# Designing a minibinder against leukocyte cysteine proteinase inhibitor 1-like

The target is leukocyte cysteine proteinase inhibitor 1-like from Micropterus salmoides.

Target sequence: MAEQWGPTKKATLQQISEDVKDQVEKTTGKDFEKYRACLYRKSDTNPGVMKEFLIKVNVGGPDYIHLWVRKEDQTYKLFNVKQKETKDSPLVPIPANE

Starting minibinder: QQRRLALIQEVQMRMLEFQDAYDEFIFAKKDVRIVLNDLLSVPAGSADYEEVRELYRYALQNYYDLFIELQQKFIELQRAIIEALQ

The predicted pose of the binder on its target:
């Protein structure tokens, strides 16, 4: 199904980003000392449907990563991550091979 | 009747919308606390301090925006319940 993504919001979602940080570090093979969320988009268009988030995280000076996170029940799970993003790069869905 | 079923279904939809808005509001409230704690841990006058202070302003604005949205969803739920009880 095609997903709809809301506008990019200036808010951190740091708690959600921290909830999946172990998964991010396992997937990327990196330990992130700086890990500060700054922007997100939400994909939920129907009430009660699974919520998804795209989150932009600063990982050191000019370096950013994007997270695609799904809320399953009361747990957040990392669906995908894209590295080597920039401050101004658009927050978009992350294809599985990236 | 068919009208009564439609009204009940609207109440159910508004209840789900209210719960979604409540969950978002709760996370925004926690986000404000997390960012504030980060701000208090960063040396004043540093570049990181200004970055985190900006994030705090945005977390507060998001919190207020979602509080207003939550109130709107509550009012919509109340309206739907009143209509269904007529």
């Amino acid at each position: 199904m095609a997903e709809q993504w809301g506008p990019t919001k200036k808010a951190t979602l740091q708690q959600i980003s921290e909830d999946v940080k172990d998964q991010v570090e396992k997937t990327t093979g990196k330990d992130f000392e700086k890990y500060r969320a700054c922007l997100y988009r939400k994909s939920d268009t129907n009430p009660g449907v699974m919520k998804e988030f795209l989150i932009k995280v600063n990982v050191g000076g000019p370096d950013y990563i994007h997270l695609w996170v799904r809320k399953e029940d009361q747990t957040y799970k990392l669906f995908n991550v894209k590295q080597k993003e920039t401050k101004d790069s658009p927050l978009v869905p992350i294809p599985a091979n990236e | 009747q068919q009208r009564r079923l439609a009204l009940i279904q609207e109440v159910q939809m508004r209840m789900l919308e209210f719960q979604d808005a409540y969950d978002e509001f709760i996370f925004a409230k926690k986000d404000v606390r997390i960012v504030l704690n980060d701000l208090l841990s960063v040396p004043a006058g540093s570049a990181d301090y200004e970055e985190v202070r900006e994030l705090y302003r945005y977390a507060l604005q998001n919190y207020y925006d979602l509080f207003i949205e939550l109130q709107q969803k509550f009012i919509e739920l109340q309206r739907a319940i009143i209509e269904a009880l007529q």

All structures and binding outcomes here come from computation, and none has been measured.

## Contacts around the target's K42, R36 and P47

Trial 1 puts E24Q into helix 1 of the starting design, the first parent, and the result is predicted to bind far worse. Binder E24 lies against target K42 and forms a salt bridge with it, whereas the mutant cannot be placed reliably on the target. Glutamine is almost the same shape as glutamate, so the missing charge is the likely cause.

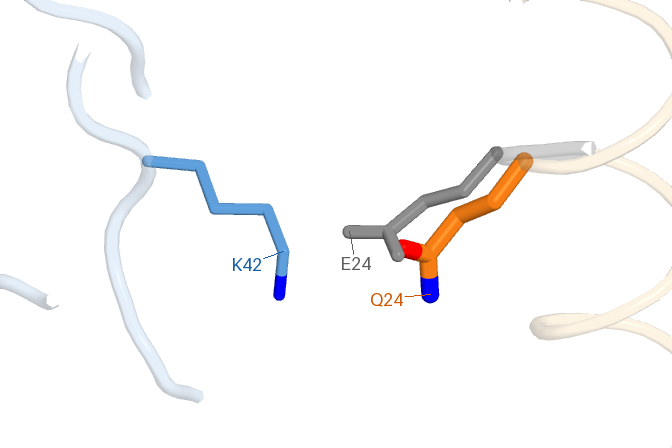
E24Q beside target K42, with the old side chain in gray, the new one in orange and target residues in blue. Each close-up shows one of several predicted models, with close polar atoms joined by dashes; the description keeps to bonds found in a majority of the models.

N37K, in trial 2, is expected to make little difference and is not kept. Neither the asparagine nor the lysine holds a lasting contact with the target from this spot on helix 1.

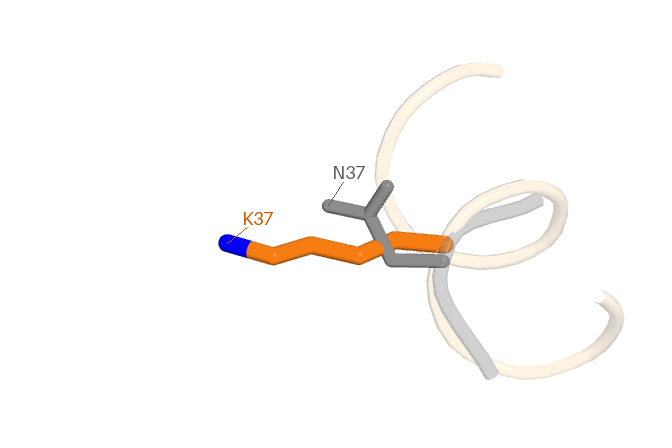
N37K, with no target residue near enough to draw.

Trial 3 pairs D38E in helix 1 with E51D in helix 2, and predicted binding stays about level. The longer E38 keeps the salt bridge to target R36 and also rests against it, while the shorter D51 no longer pairs with target K34 or R36. Binder N62 gains a hydrogen bond to target Y40. These changes may cancel or may each matter little. The parent stays.

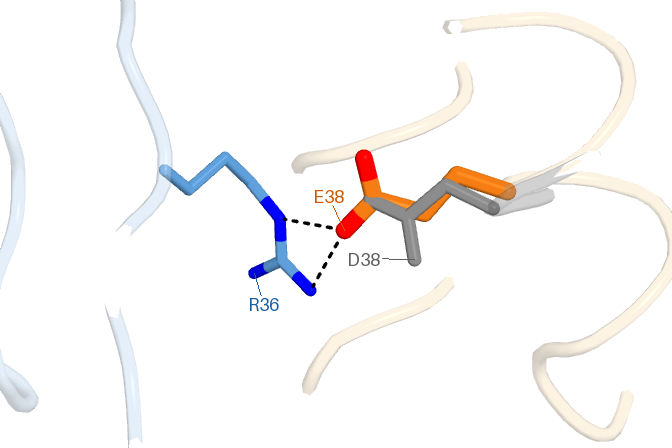
D38E and target R36.

With D20W in trial 4, the binder is predicted to bind worse. D20, on helix 1, hydrogen-bonds to the backbone of target G48 and forms a salt bridge with target K51. Tryptophan is probably too bulky and too nonpolar to take over this role, and the complex has no dependable modelled arrangement.

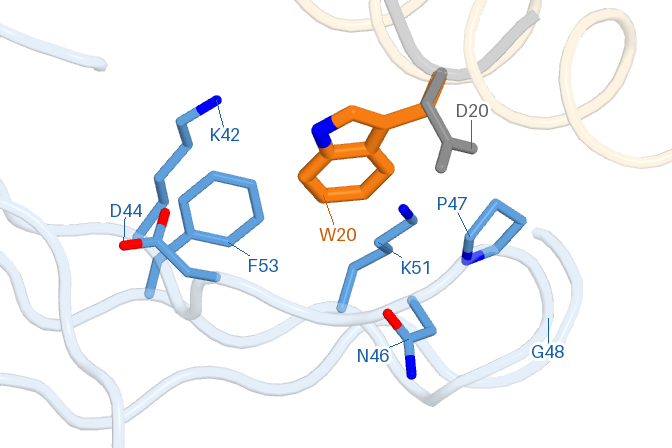
D20W among target K42, P47, G48, K51 and nearby residues.

Trial 5 combines E17F in helix 1 with L55F in helix 2, which together are expected to hurt. In the parent, E17 rests on target P47, and L55 sits against target T12, R36 and C38. The mutant's position on the target is uncertain. Either ring could crowd its site, but their effects cannot be separated.

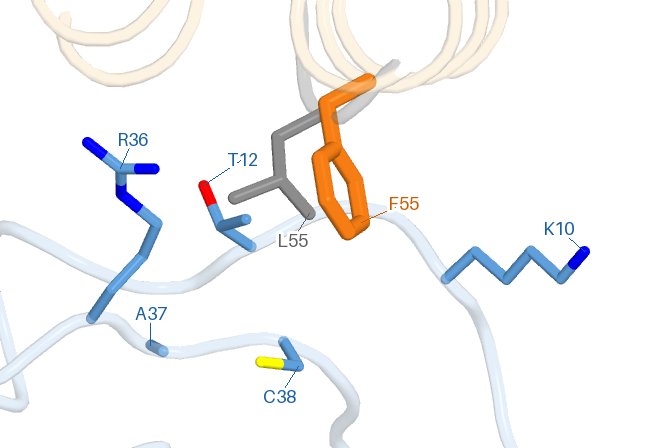
L55F near target K10, T12, R36, A37 and C38.

## Helix 2 near the target's K10, and the acids of helix 1

Trial 6 makes Y58N in helix 2, and this design is predicted to bind better. The tyrosine leans on target K10 and hydrogen-bonds to it, while the asparagine keeps only the packing. Binder N62 gains a hydrogen bond to target Y40, but that bond also appears in trial 3 without benefit. A smaller side chain may let the helix settle more comfortably, though the contacts give no clear explanation. Y58N is carried forward.

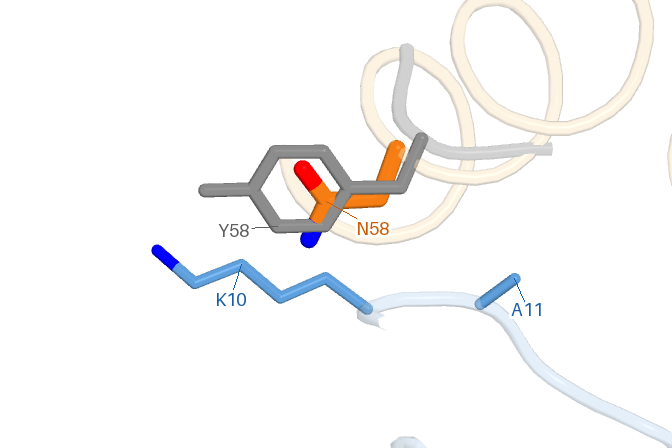
Y58N with target K10 and A11.

E24D is expected to hurt in trial 7. In the new parent, E24 forms salt bridges with target K9 and K42 and a hydrogen bond with target Y40. Aspartate keeps K42 and picks up target K51, but loses K9 and Y40. Binder D20 also gains a salt bridge to K42 while losing its bond to the G48 backbone. Reach therefore seems to matter at position 24, as well as charge.

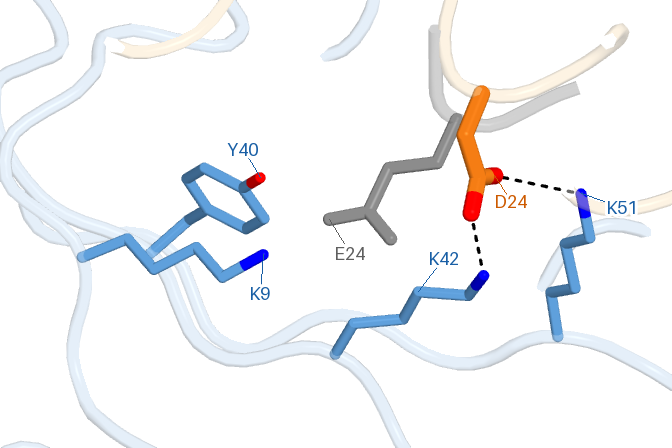
E24D among target K9, Y40, K42 and K51.

The mutation in trial 8 is D31L, and the mutant is predicted to bind much worse. D31, on helix 1, hydrogen-bonds to the target backbone at T12 and Q14 and to the T12 side chain. Aspartate is well suited to accepting bonds from exposed backbone amides, like those at the start of this target helix. Leucine cannot do so, which probably explains why no convincing complex forms.

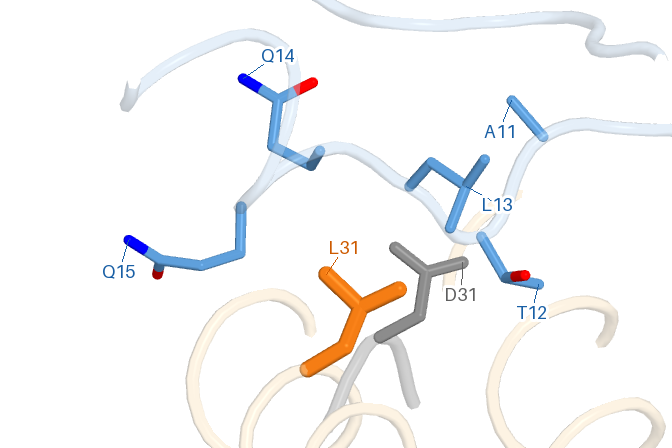
D31L beside target A11 through Q15.

Trial 9, D20N, is predicted to bind worse. Asparagine only grazes target K42, P47, G48 and K51, without the aspartate's salt bridge or backbone hydrogen bond, and binder E17 comes away from P47. Since the size hardly changes, the charge appears to hold this part of helix 1 in place.

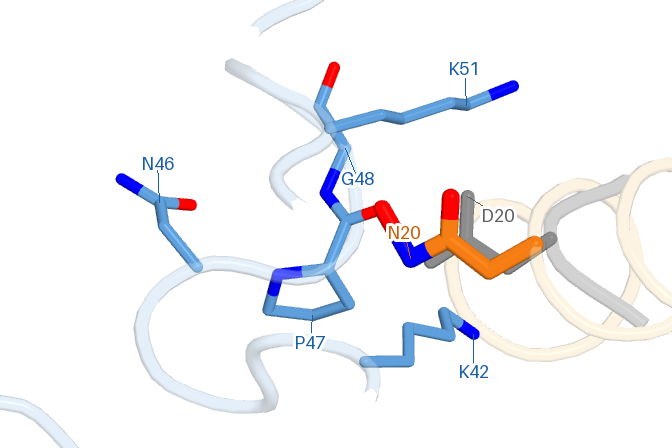
D20N near target K42, N46, P47, G48 and K51.

In trial 10, N62H in helix 2 is expected to help. The asparagine touches target A11 and hydrogen-bonds to target Y40. Histidine retains these contacts and also packs against Y40 and target K9, although binder D31 gives up a hydrogen bond to target T12. The ring plausibly covers more surface while preserving the polar link. N62H joins the parent.

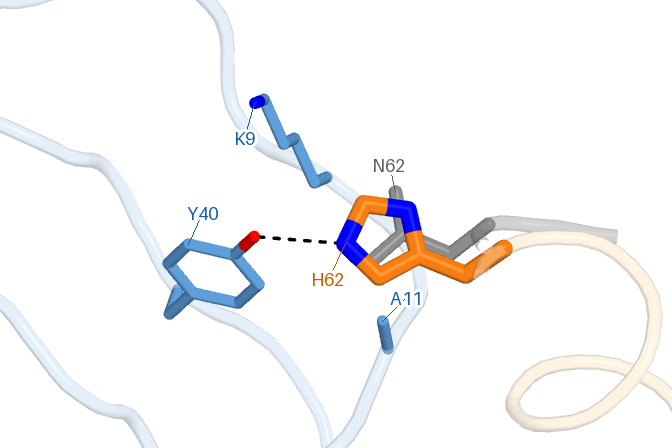
N62H with target K9, A11 and Y40.

## The target's P47 loop and the K34/R36 patch

Trial 11 brings in M13Y in helix 1 and V42N in the binder's loop, and the pair is predicted to bind better. M13 only brushes target P47, whereas Y13 packs against it, as aromatic rings often do with proline. Position 42 skims target R36 both before and after, and binder E51 gains a salt bridge to R36. The tyrosine offers the more visible explanation, but neither mutation is tested alone. Both are carried forward.

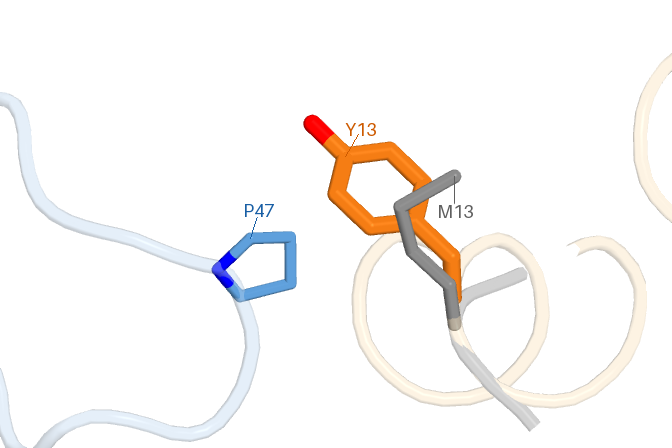
M13Y and target P47.

I8E leaves predicted binding essentially unchanged in trial 12 and is dropped. This early position in helix 1 makes no persistent contact with either side chain, so the added acid has no evident partner on the target.

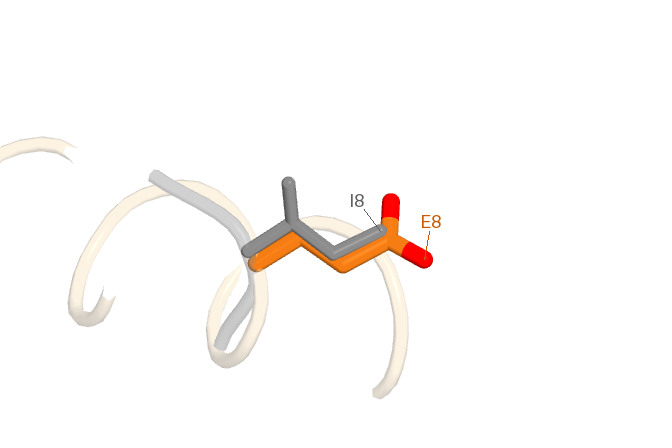
I8E, with no target residue within drawing range.

For trial 13 the mutation is D48Y in helix 2, which is expected to hurt badly. D48 forms salt bridges with target K34 and R36, while tyrosine merely lies against K34. Farther off, binder D31 trades its hydrogen bonds to the target's Q14 and Q15 backbone for bonds to T12. Losing the acid at this basic patch seems to shift the binder more widely.

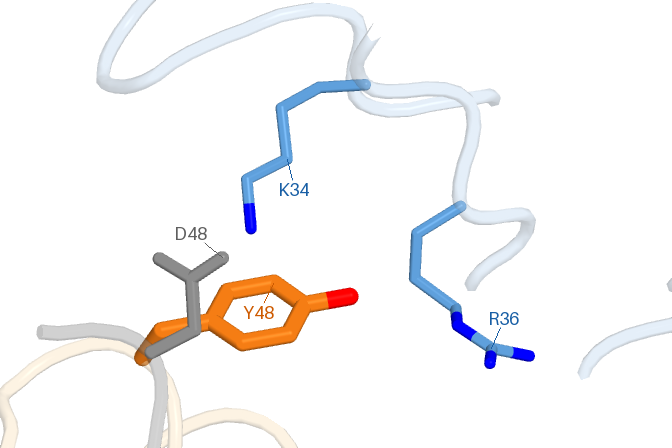
D48Y beside target K34 and R36.

Trial 14 makes D20L, giving a design predicted to bind far worse. Leucine touches target G48 but offers neither the backbone hydrogen bond nor the salt bridge to target K51. Binder Y13 and E17 lose target P47, and binder L16 loses G48. As with tryptophan and asparagine, removing the acid appears to loosen the hold on this loop.

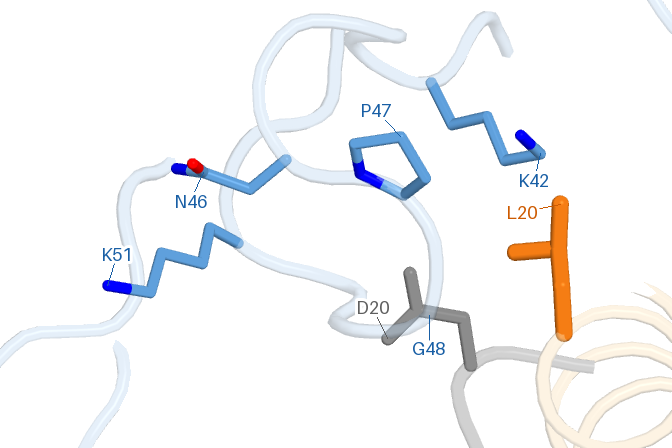
D20L among target K42, N46, P47, G48 and K51.

## The target's K9/Y40 site and the surrounding packing

Together, E24R and N58S in trial 15 are expected to hurt greatly. Arginine gives up the glutamate's salt bridges and its bond to target Y40, and puts a positive charge next to target K42. Binder L16 and D20 also lose contacts with target G48. Binder S58 rests on target K10 just as the asparagine does. Repulsion at position 24 fits the earlier trials there, though the serine may contribute.

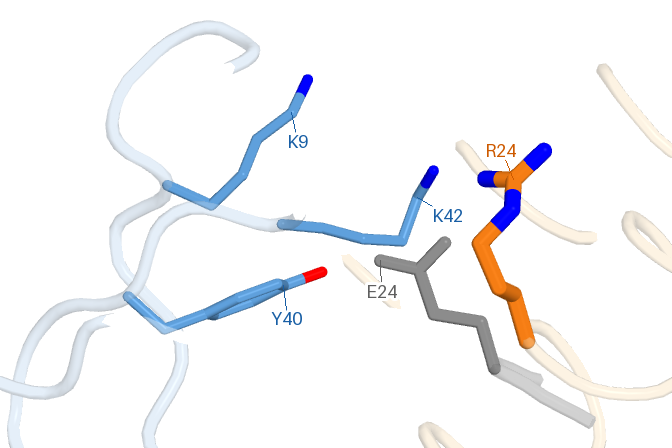
E24R near target K9, Y40 and K42.

The L66F mutant of trial 16 is predicted to bind worse. Leucine and phenylalanine at this helix 2 position both make only glancing contact with target K9 and Y40. However, binder E24 loses its bonds to those same residues, and binder L16 leaves target G48. The larger ring may disturb the E24 site indirectly.

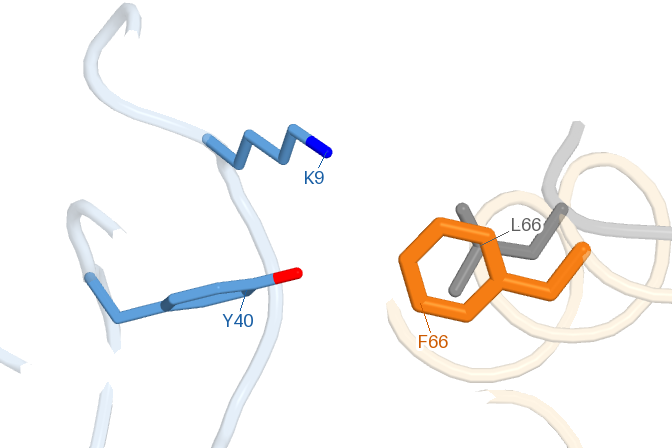
L66F with target K9 and Y40.

Trial 17 tests D31Y with L55I, and the combination is predicted to bind much worse. In the parent, D31 hydrogen-bonds to the target backbone at Q14 and Q15, and L55 lies on target R36 and C38. The mutant finds no trustworthy placement. Losing D31 could be enough, given trial 8, so the effect of the isoleucine remains unknown.

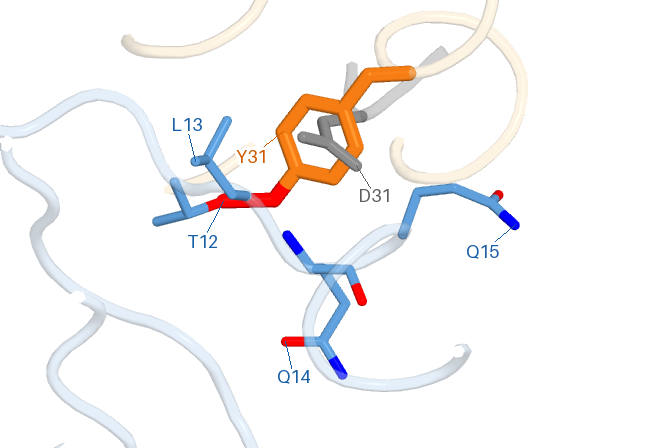
D31Y beside target T12, L13, Q14 and Q15.

E51F and A84L, both in helix 2, are expected neither to help nor to hurt in trial 18. F51 exchanges the glutamate's salt bridges with target K34 and R36 for packing against R36 and the target's N58. Position 84 has no stable target contact before or after. With trial 3, this suggests that the salt bridges from position 51 are dispensable. The parent is retained.

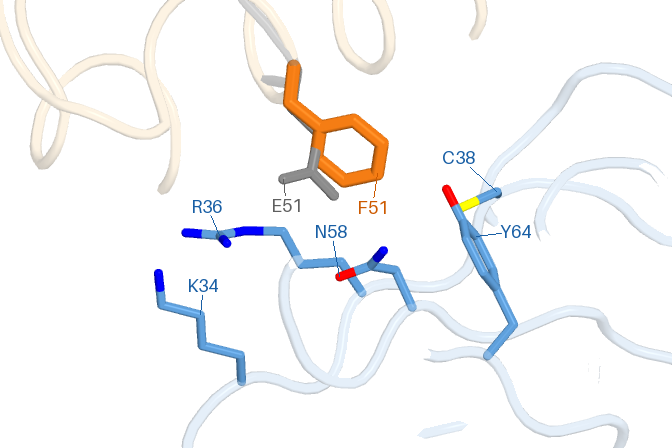
E51F among target K34, R36, C38, N58 and Y64.

In trial 19, L16V in helix 1 is expected to hurt. Leucine spans target P47 and G48, while the shorter valine reaches only P47. Binder D31 picks up a hydrogen bond to target T12, which apparently does not make up for the lost coverage.

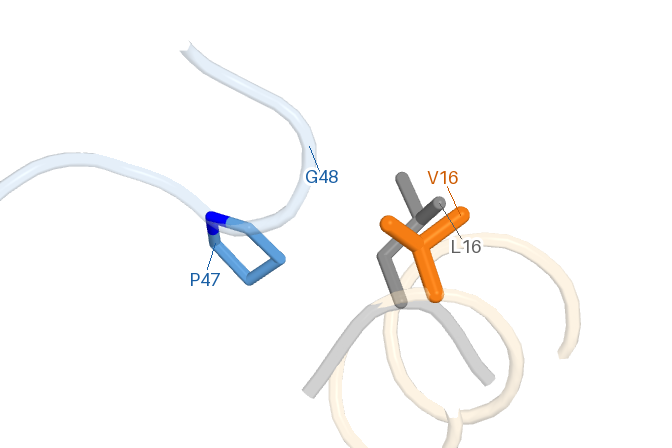
L16V with target P47 and G48.

## The final design and the target's preferences

The best design is the parent from trial 11, carrying M13Y, V42N, Y58N and N62H. It is predicted to bind far better than the starting design, and its interface is modelled with confidence.

Final sequence: QQRRLALIQEVQYRMLEFQDAYDEFIFAKKDVRIVLNDLLSNPAGSADYEEVRELYRNALQHYYDLFIELQQKFIELQRAIIEALQ

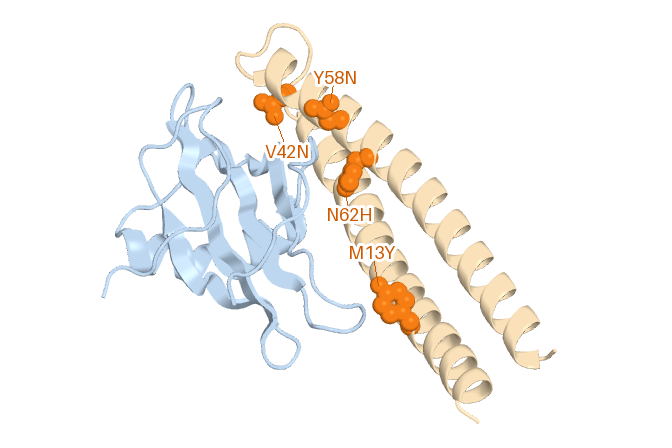
The final complex, with the target in pale blue, the binder in pale orange and side chains that differ from the start as orange spheres.

The predictions favor a binder anchored by well-placed acids. Binder D20 links the target's G48 backbone and K51, and E24 needs both charge and length to reach target K9, Y40 and K42. Binder D31 holds the target backbone at Q14 and Q15, and D48 pairs with target K34 and R36. Neutral or bulky replacements at these positions are best avoided, as is a positive charge near target K42. The acid at binder position 51 appears more negotiable.

Around these anchors, the predictions favor leucine over valine at binder position 16, asparagine over tyrosine at 58, and histidine at 62, against target K9, A11 and Y40. Tyrosine at 13 covers target P47, though its predicted benefit is seen only alongside V42N. Phenylalanine at 66 is disfavored, and L55 is safest left alone because its replacements appear only in pairs that fare worse. Changes at binder positions 8 and 37, which lack lasting target contacts, offer no predicted gain.